Side-chain requirements of a minibinder against a putative pyridoxamine 5'-phosphate oxidase domain

The surface covered by the binder was a largely nonpolar stretch of beta strands, bordered by loops containing several prolines. It belonged to a pyridoxamine 5'-phosphate oxidase putative domain-containing protein from Actinomycetota. The 67-residue minibinder laid its first helix across this surface, with the following loop and first strand alongside. All structures and effects on binding described here were computed by structure prediction, and none was measured in the laboratory.

Target sequence: MSVRIDPTQVAGAVARRPFAYVITVSSDDGPHVRAVVAQWLGESFVARVGRRTTNNVEETGTATIVWPPLSVGERRHEYDDHTVIADCSAKCRDNGDSHELTAKPKGAVWHRPAK

Starting binder sequence: DELELLLALLEAIAYALKKIIKRYRNPWATSKNPFRFRIGDHEVEVRVEDGELRARIGDYEVVVPLE

Predicted complex (target, then binder):
């Protein structure tokens, strides 16, 4: 079950969630999933990523970010037991040993398993 | 509890992967099916078989139909 989040409200929705997972894909290698710490910076999430995420983003211009629900003891509000899934336009900057993802939400949802 | 969070995250990642698979129309090349990643100390295996995406951690499995 999914409930839409306005893209401008995603940063607020995930403000209390310390970790996320970035999902990217290439036509040759398929999908890749990487744990990140995503920081909101103006209009985009910024995260340190690796070479495979960078290569996938250079091919597709997109990334999906998944935030887990808050732990039970931290839940206070209606959607705190939902995951957040954001579909983003994305770009990466490769600076030697440093790879930086910039991901701008284009669509997002509060998600919980149907059953 | 910690298991509940892990399974919820696994399901959400599987759901997100379903959308990506449908977008690209390319069932992953055989050499990339299954594929693996980690959530914390847990290894996740994802495979696409029989029109379903199956994501597994140990003895737990989430199944997401691709249709």
């Amino acid at each position: 079950m999914s409930v839409r989040i306005d893209p401008t409200q995603v940063a607020g929705a995930v403000a209390r969630r310390p970790f996320a997972y970035v999902i990217t894909v290439s036509s040759d290698d398929g999908p890749h999933v990487r744990a990140v710490v995503a920081q909101w910076l103006g209009e985009s999430f910024v995260a340190r990523v690796g070479r495979r995420t960078t290569n996938n983003v250079e091919e597709t211009g997109t990334a999906t970010i998944v935030w887990p629900p808050l732990s039970v003891g931290e839940r206070r509000h209606e959607y705190d037991d939902h995951t957040v899934i954001a579909d983003c336009s994305a770009k990466c900057r490769d600076n030697g040993d440093s790879h930086e993802l910039t991901a701008k939400p284009k669509g997002a949802v509060w998600h919980r398993p149907a059953k | 509890d910690e298991l509940e969070l892990l399974l919820a995250l696994l399901e959400a990642i599987a759901y997100a992967l379903k959308k990506i698979i449908k977008r690209y129309r390319n069932p992953w090349a055989t050499s990339k099916n299954p594929f693996r990643f980690r959530i914390g100390d847990h290894e996740v295996e994802v495979r696409v078989e029989d029109g379903e995406l199956r994501a597994r951690i140990g003895d737990y499995e989430v199944v997401v139909p691709l249709e």

Each trial made one replacement in the incumbent, the best design up to that point, and was judged against it.

The first trial, A16->Q, altered a helix alanine that lay only loosely against target I23, T64, V66 and I85. Predicted binding was greatly reduced. The glutamine reached target I23 and V25 and hydrogen-bonded to T62 and T64, but binder A8 lost target P69, and binder I13 lost target Y21 and V66. The longer side chain probably made its new contacts at the cost of unseating the helix.

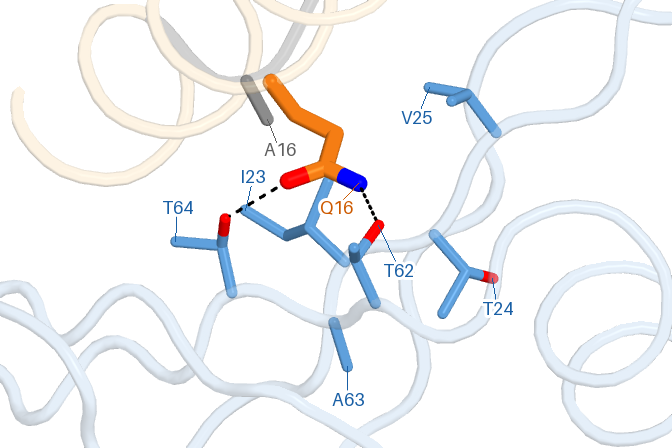
A16->Q near target I23, V25, T62 and T64, with the old binder laid onto the new pose, the old side chain gray, the new one orange and target residues blue. The close-ups each come from a single predicted structure, whose polar contacts are dashed; a bond that most other predictions lack is treated as absent in the text.

In trial 2, E11->H replaced a helix glutamate that hydrogen-bonded to target H111 and lay against both H111 and P113. Predicted binding was essentially unchanged, and the incumbent stayed. Histidine kept the hydrogen bond and the proline contact, suggesting that a negative charge was unnecessary here.

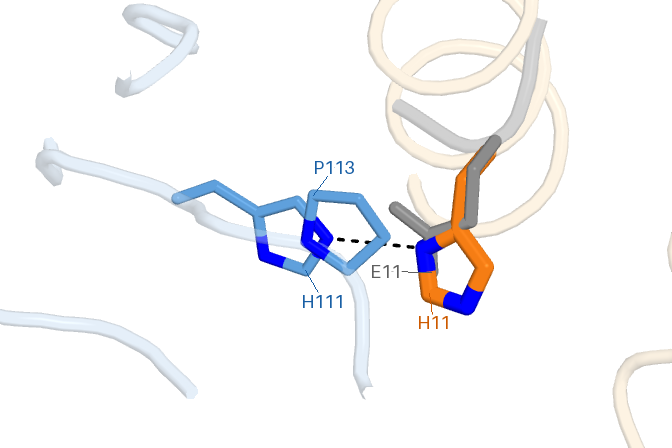
E11->H beside target H111 and P113.

Trial 3, A12->G, removed the methyl group with which the next helix residue touched target T83. The design ranked about the same and was not retained. Glycine only grazed target V66, T83, I85 and H111, and binder W28 lost target G30. The methyl group apparently contributed little by itself.

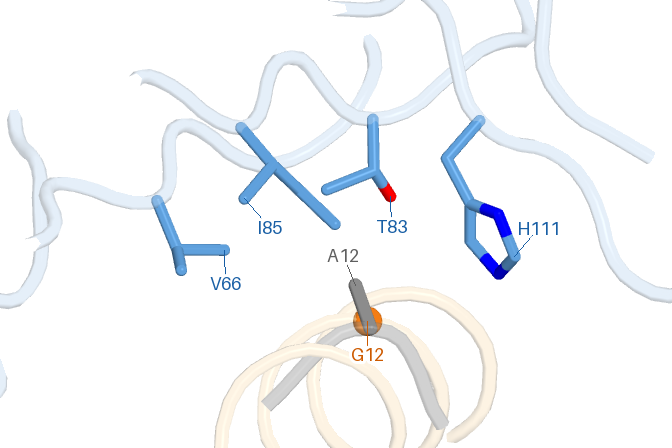
A12->G facing target V66, T83, I85 and H111.

Further along the helix, binder I20 rested on target I23 and V25, and trial 4 tested I20->F. The modelled interface deteriorated. The ring kept target V25 but left I23 for S26, S27 and T60. Meanwhile binder L9 lost target P68, and binder I13 lost target Y21 and V66, a pattern suggesting that the helix had shifted to accommodate the ring.

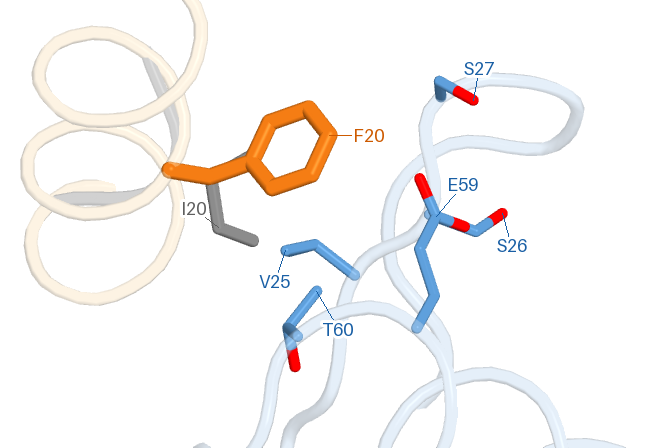
I20->F near target V25, S26, S27 and T60, with the old binder laid onto the new pose.

With E11->D, trial 5 shortened the binder glutamate that met target H111 and P113. Predicted affinity held steady, leaving the incumbent in place. Aspartate still hydrogen-bonded to H111 and touched P113, so the exact reach of this side chain seemed unimportant.

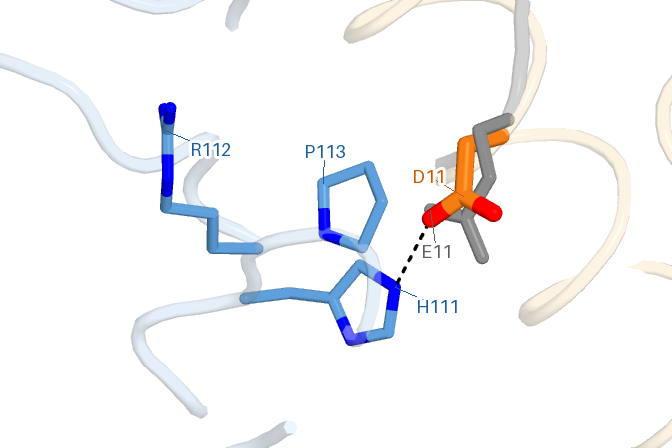
E11->D alongside target H111, R112 and P113.

Trial 6 moved to the binder's first strand, where F37->Y added a hydroxyl to a ring in contact with target V33. The variant ranked worse. Tyrosine also touched V33, so the contacts did not explain the result. One possibility is that the polar hydroxyl was poorly accommodated in nonpolar surroundings.

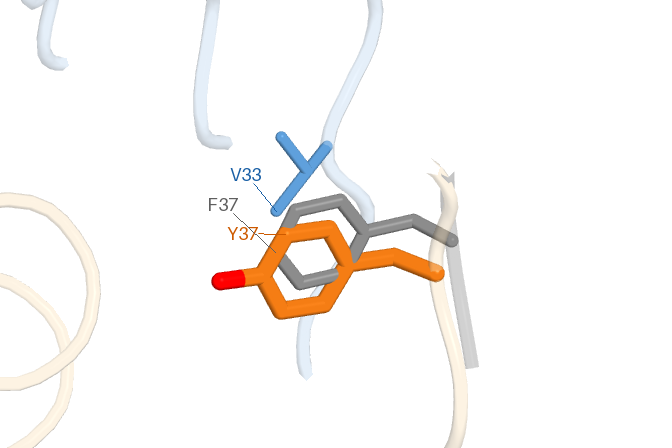
F37->Y next to target V33.

In trial 7, A12->F put an aromatic ring in place of the helix methyl group that touched target T83. Predicted affinity fell sharply. The binder could no longer be placed reliably on the target, so no new contacts could be assigned. The ring was probably too large for the space beneath the helix.

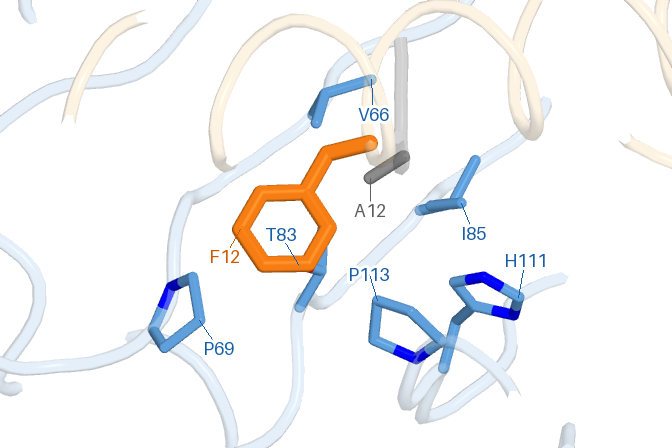
A12->F with target V66, P69, T83, I85, H111 and P113.

Trial 8, I39->V, trimmed one carbon from a strand residue that leaned on target Y21. The modelled interface deteriorated markedly. Valine touched target Y21 and V33, but binder L9 lost target P68 and binder I13 lost target Y21. Binder E11 traded its hydrogen bond to target H111 for one to the backbone of A114, and binder A8 gained target P113. These scattered changes suggested that the full isoleucine helped set the orientation of the whole binder.

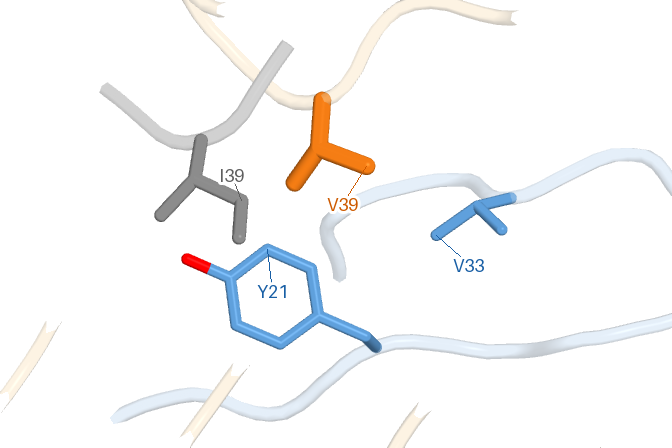
I39->V beside target Y21 and V33.

The replacement in trial 9, A12->L, gave the binder a branched aliphatic side chain where alanine had met target T83. This design ranked far worse, and its placement on the target was uncertain. Leucine ordinarily suits both helices and nonpolar surfaces, which pointed to size as the likely difficulty.

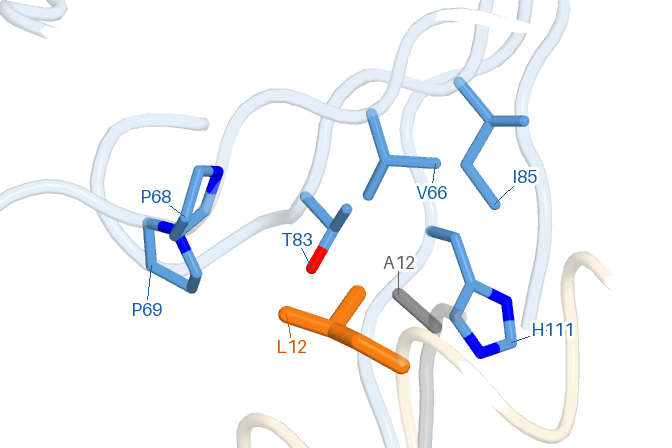
A12->L with target V66, P68, P69, T83, I85 and H111.

Trial 10, F37->L, exchanged the strand phenylalanine over target V33 for a smaller hydrophobic residue. Predicted binding was strongly reduced. Leucine touched target P31 and V33, and binder Y15 gained a hydrogen bond to target S2, but binder L5 lost target P69 and binder I13 lost target Y21. Together with the tyrosine result, this implied that both the shape and the nonpolar character of phenylalanine mattered.

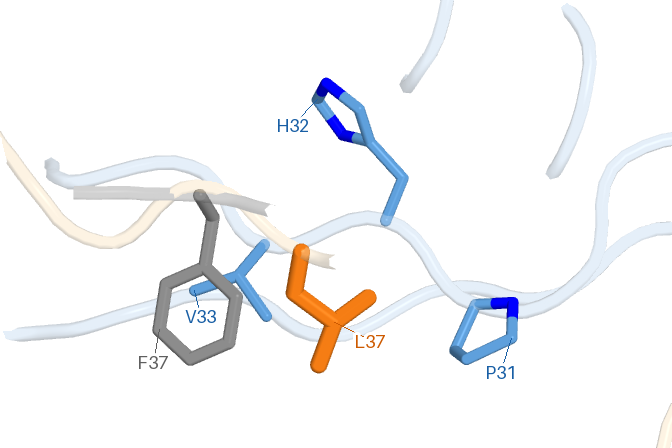
F37->L near target P31, H32 and V33.

In trial 11, A12->H introduced a polar ring at the helix alanine adjoining target T83. Predicted affinity dropped steeply, and no dependable bound arrangement emerged. Aromatic, aliphatic and polar side chains had now fared alike while glycine was tolerated, as would be expected if the helix passed too close to the target to admit any bulk.

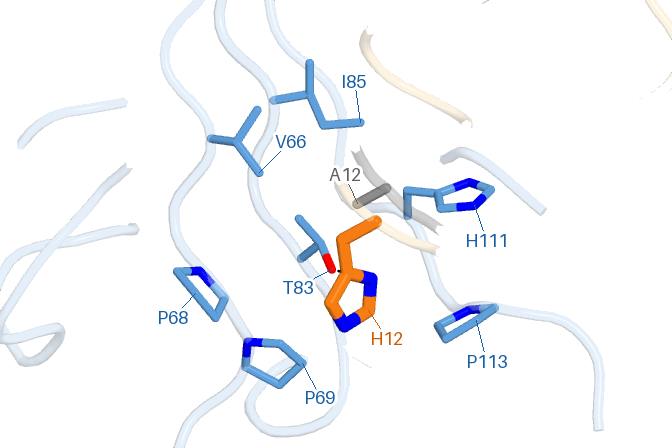
A12->H with target V66, P68, P69, T83, I85, H111 and P113.

Trial 12, E11->K, reversed the charge of the binder residue that hydrogen-bonded to target H111 and touched P113. Predicted binding was about the same, and glutamate was kept. Lysine retained only the P113 contact, and binder W28 lost target G30. Even the hydrogen bond therefore appeared dispensable.

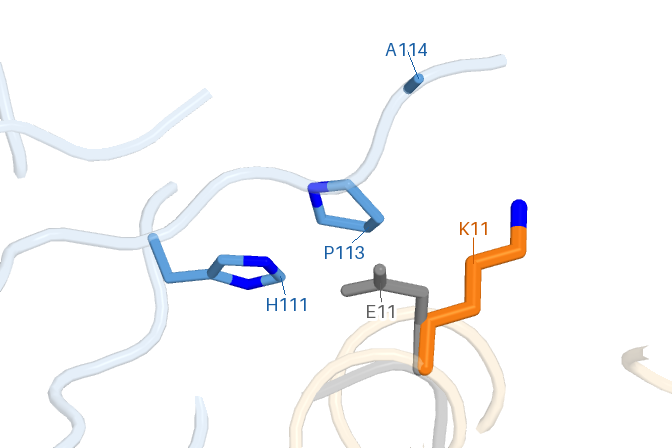
E11->K beside target H111, P113 and A114.

At the binder's amino terminus, trial 13 applied D1->E to a residue that only brushed target V72. The ranking hardly moved, and the starting design remained the incumbent. Glutamate was just as marginal a neighbour of V72, consistent with a loose chain end that contributed little.

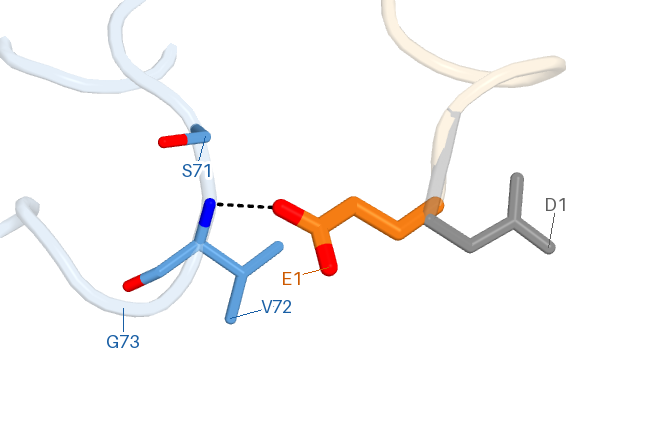
D1->E near target S71, V72 and G73.

Trial 14, L9->Y, enlarged a helix residue seated against target Y21 and P68. Predicted affinity fell. Tyrosine kept target P68 but exchanged Y21 for F19. Binder E11 gained a hydrogen bond to the backbone of target A114, and binder A16 and L17 gained target I85 and I23, respectively. However, binder L5, I13 and I20 lost their respective partners, target P69, V66 and V25. The ring seemed to have disturbed the fit along much of the helix.

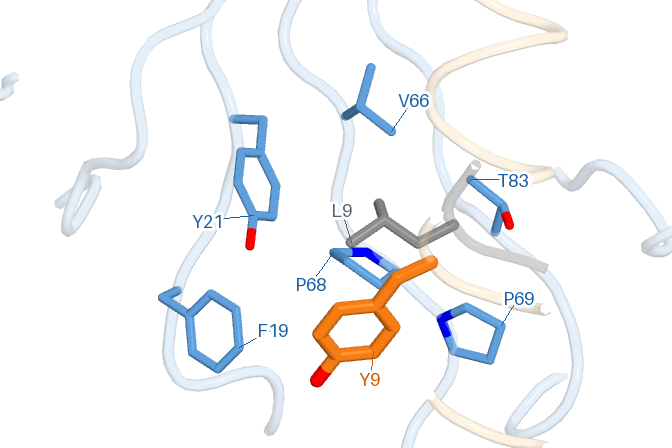
L9->Y among target F19, Y21, V66, P68, P69 and T83.

In trial 15, A14->V altered a helix position that had no persistent contact with the target. The design ranked better and became the incumbent. Valine made no lasting target contact either, so the interface offered no explanation. It may have improved packing within the binder, although this remained conjecture.

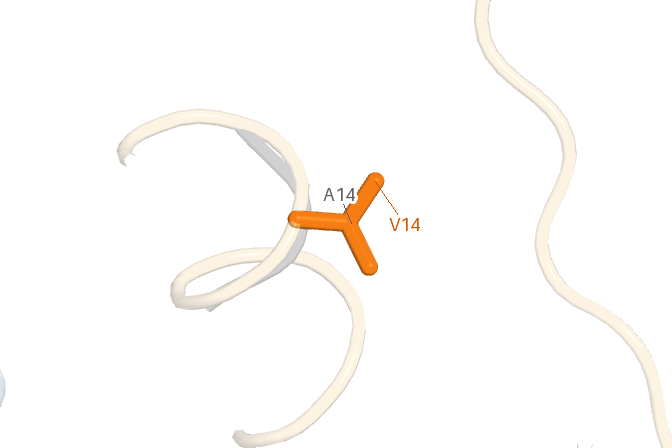
A14->V on the binder helix, with no target residue close enough to be drawn.

Trial 16 made L9->T in the incumbent carrying V14, replacing the leucine that met target Y21 and P68. Predicted binding was effectively unchanged, so leucine stayed. Threonine preserved both contacts, and binder A8 gained target P113. This site apparently accepted a smaller, partly polar side chain more readily than a large ring.

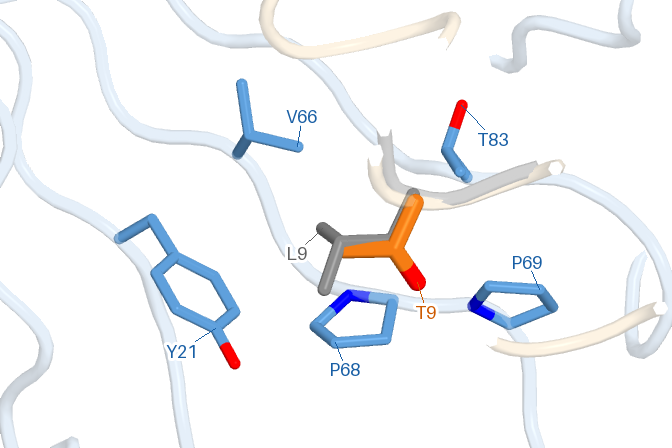
L9->T among target Y21, V66, P68, P69 and T83.

Trial 17, N26->H, changed a residue in the loop after the binder's first helix that had no regular partner on the target. Predicted affinity rose, and the replacement was carried forward. Histidine lay against target V25 and hydrogen-bonded to the backbone of S26. Binder Y24 also gained a hydrogen bond to target T62, while the salt bridge between binder K19 and target D87 was lost. By offering both a flat surface and a hydrogen-bonding nitrogen, the ring plausibly secured this edge of the interface well enough to outweigh that loss.

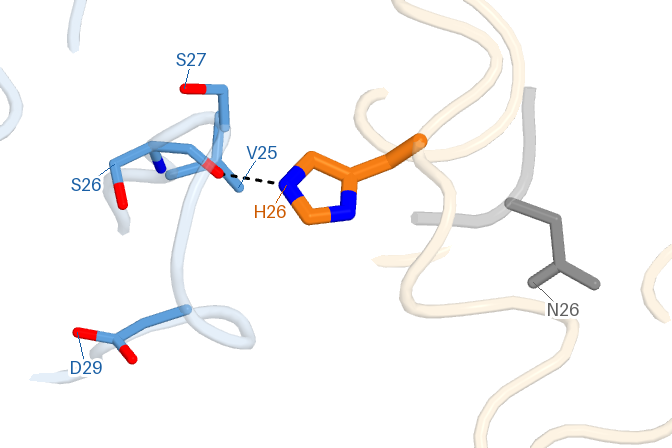
N26->H beside target V25, S26, S27 and D29.

The best design overall combined A14->V and N26->H. It ranked far better than the starting design, and its interface was predicted with confidence.

Final binder sequence: DELELLLALLEAIVYALKKIIKRYRHPWATSKNPFRFRIGDHEVEVRVEDGELRARIGDYEVVVPLE

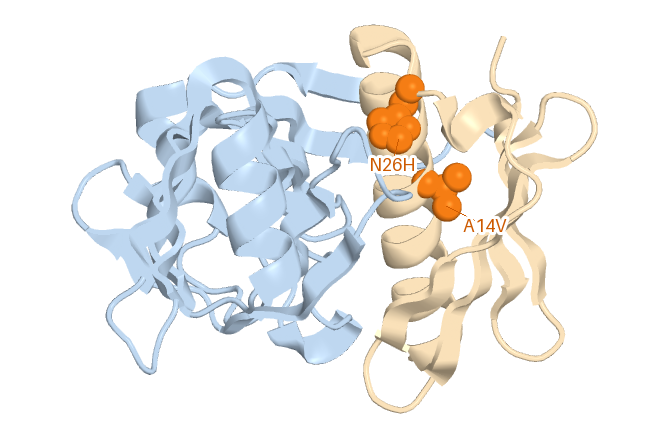
The whole final complex, with the target pale blue, the binder pale orange and the side chains that differ from the start as orange spheres.

For this target, the predictions favored a closely seated helix with a mostly nonpolar face. Binder L5, A8 and L9 covered the target loop around P68 and P69, while binder I13, L17 and I20 spanned target Y21, I23, V25, P31 and V66. Binder Y15 lay against target I85 and H111, and binder E4 formed a salt bridge with target R75. Side-chain size appeared critical along this helix. The predictions favored alanine or glycine at binder position 12, alanine over glutamine at 16, leucine or threonine over tyrosine at 9, and isoleucine over phenylalanine at 20. Position 11 tolerated either charge, position 1 accepted either acidic residue, and valine was preferred to alanine at position 14, away from the interface.

Beside the helix, binder W28, F35, F37 and I39 covered target G30, P31, V33 and Y21, and the predictions favored keeping phenylalanine at 37 and isoleucine at 39 even over close chemical relatives. They also favored histidine at binder position 26, within reach of target V25 and the S26 backbone. The changes to avoid, by these predictions, were added bulk beneath the helix and trimming of the strand's hydrophobic side chains, since new local contacts repeatedly came with the loss of established ones elsewhere.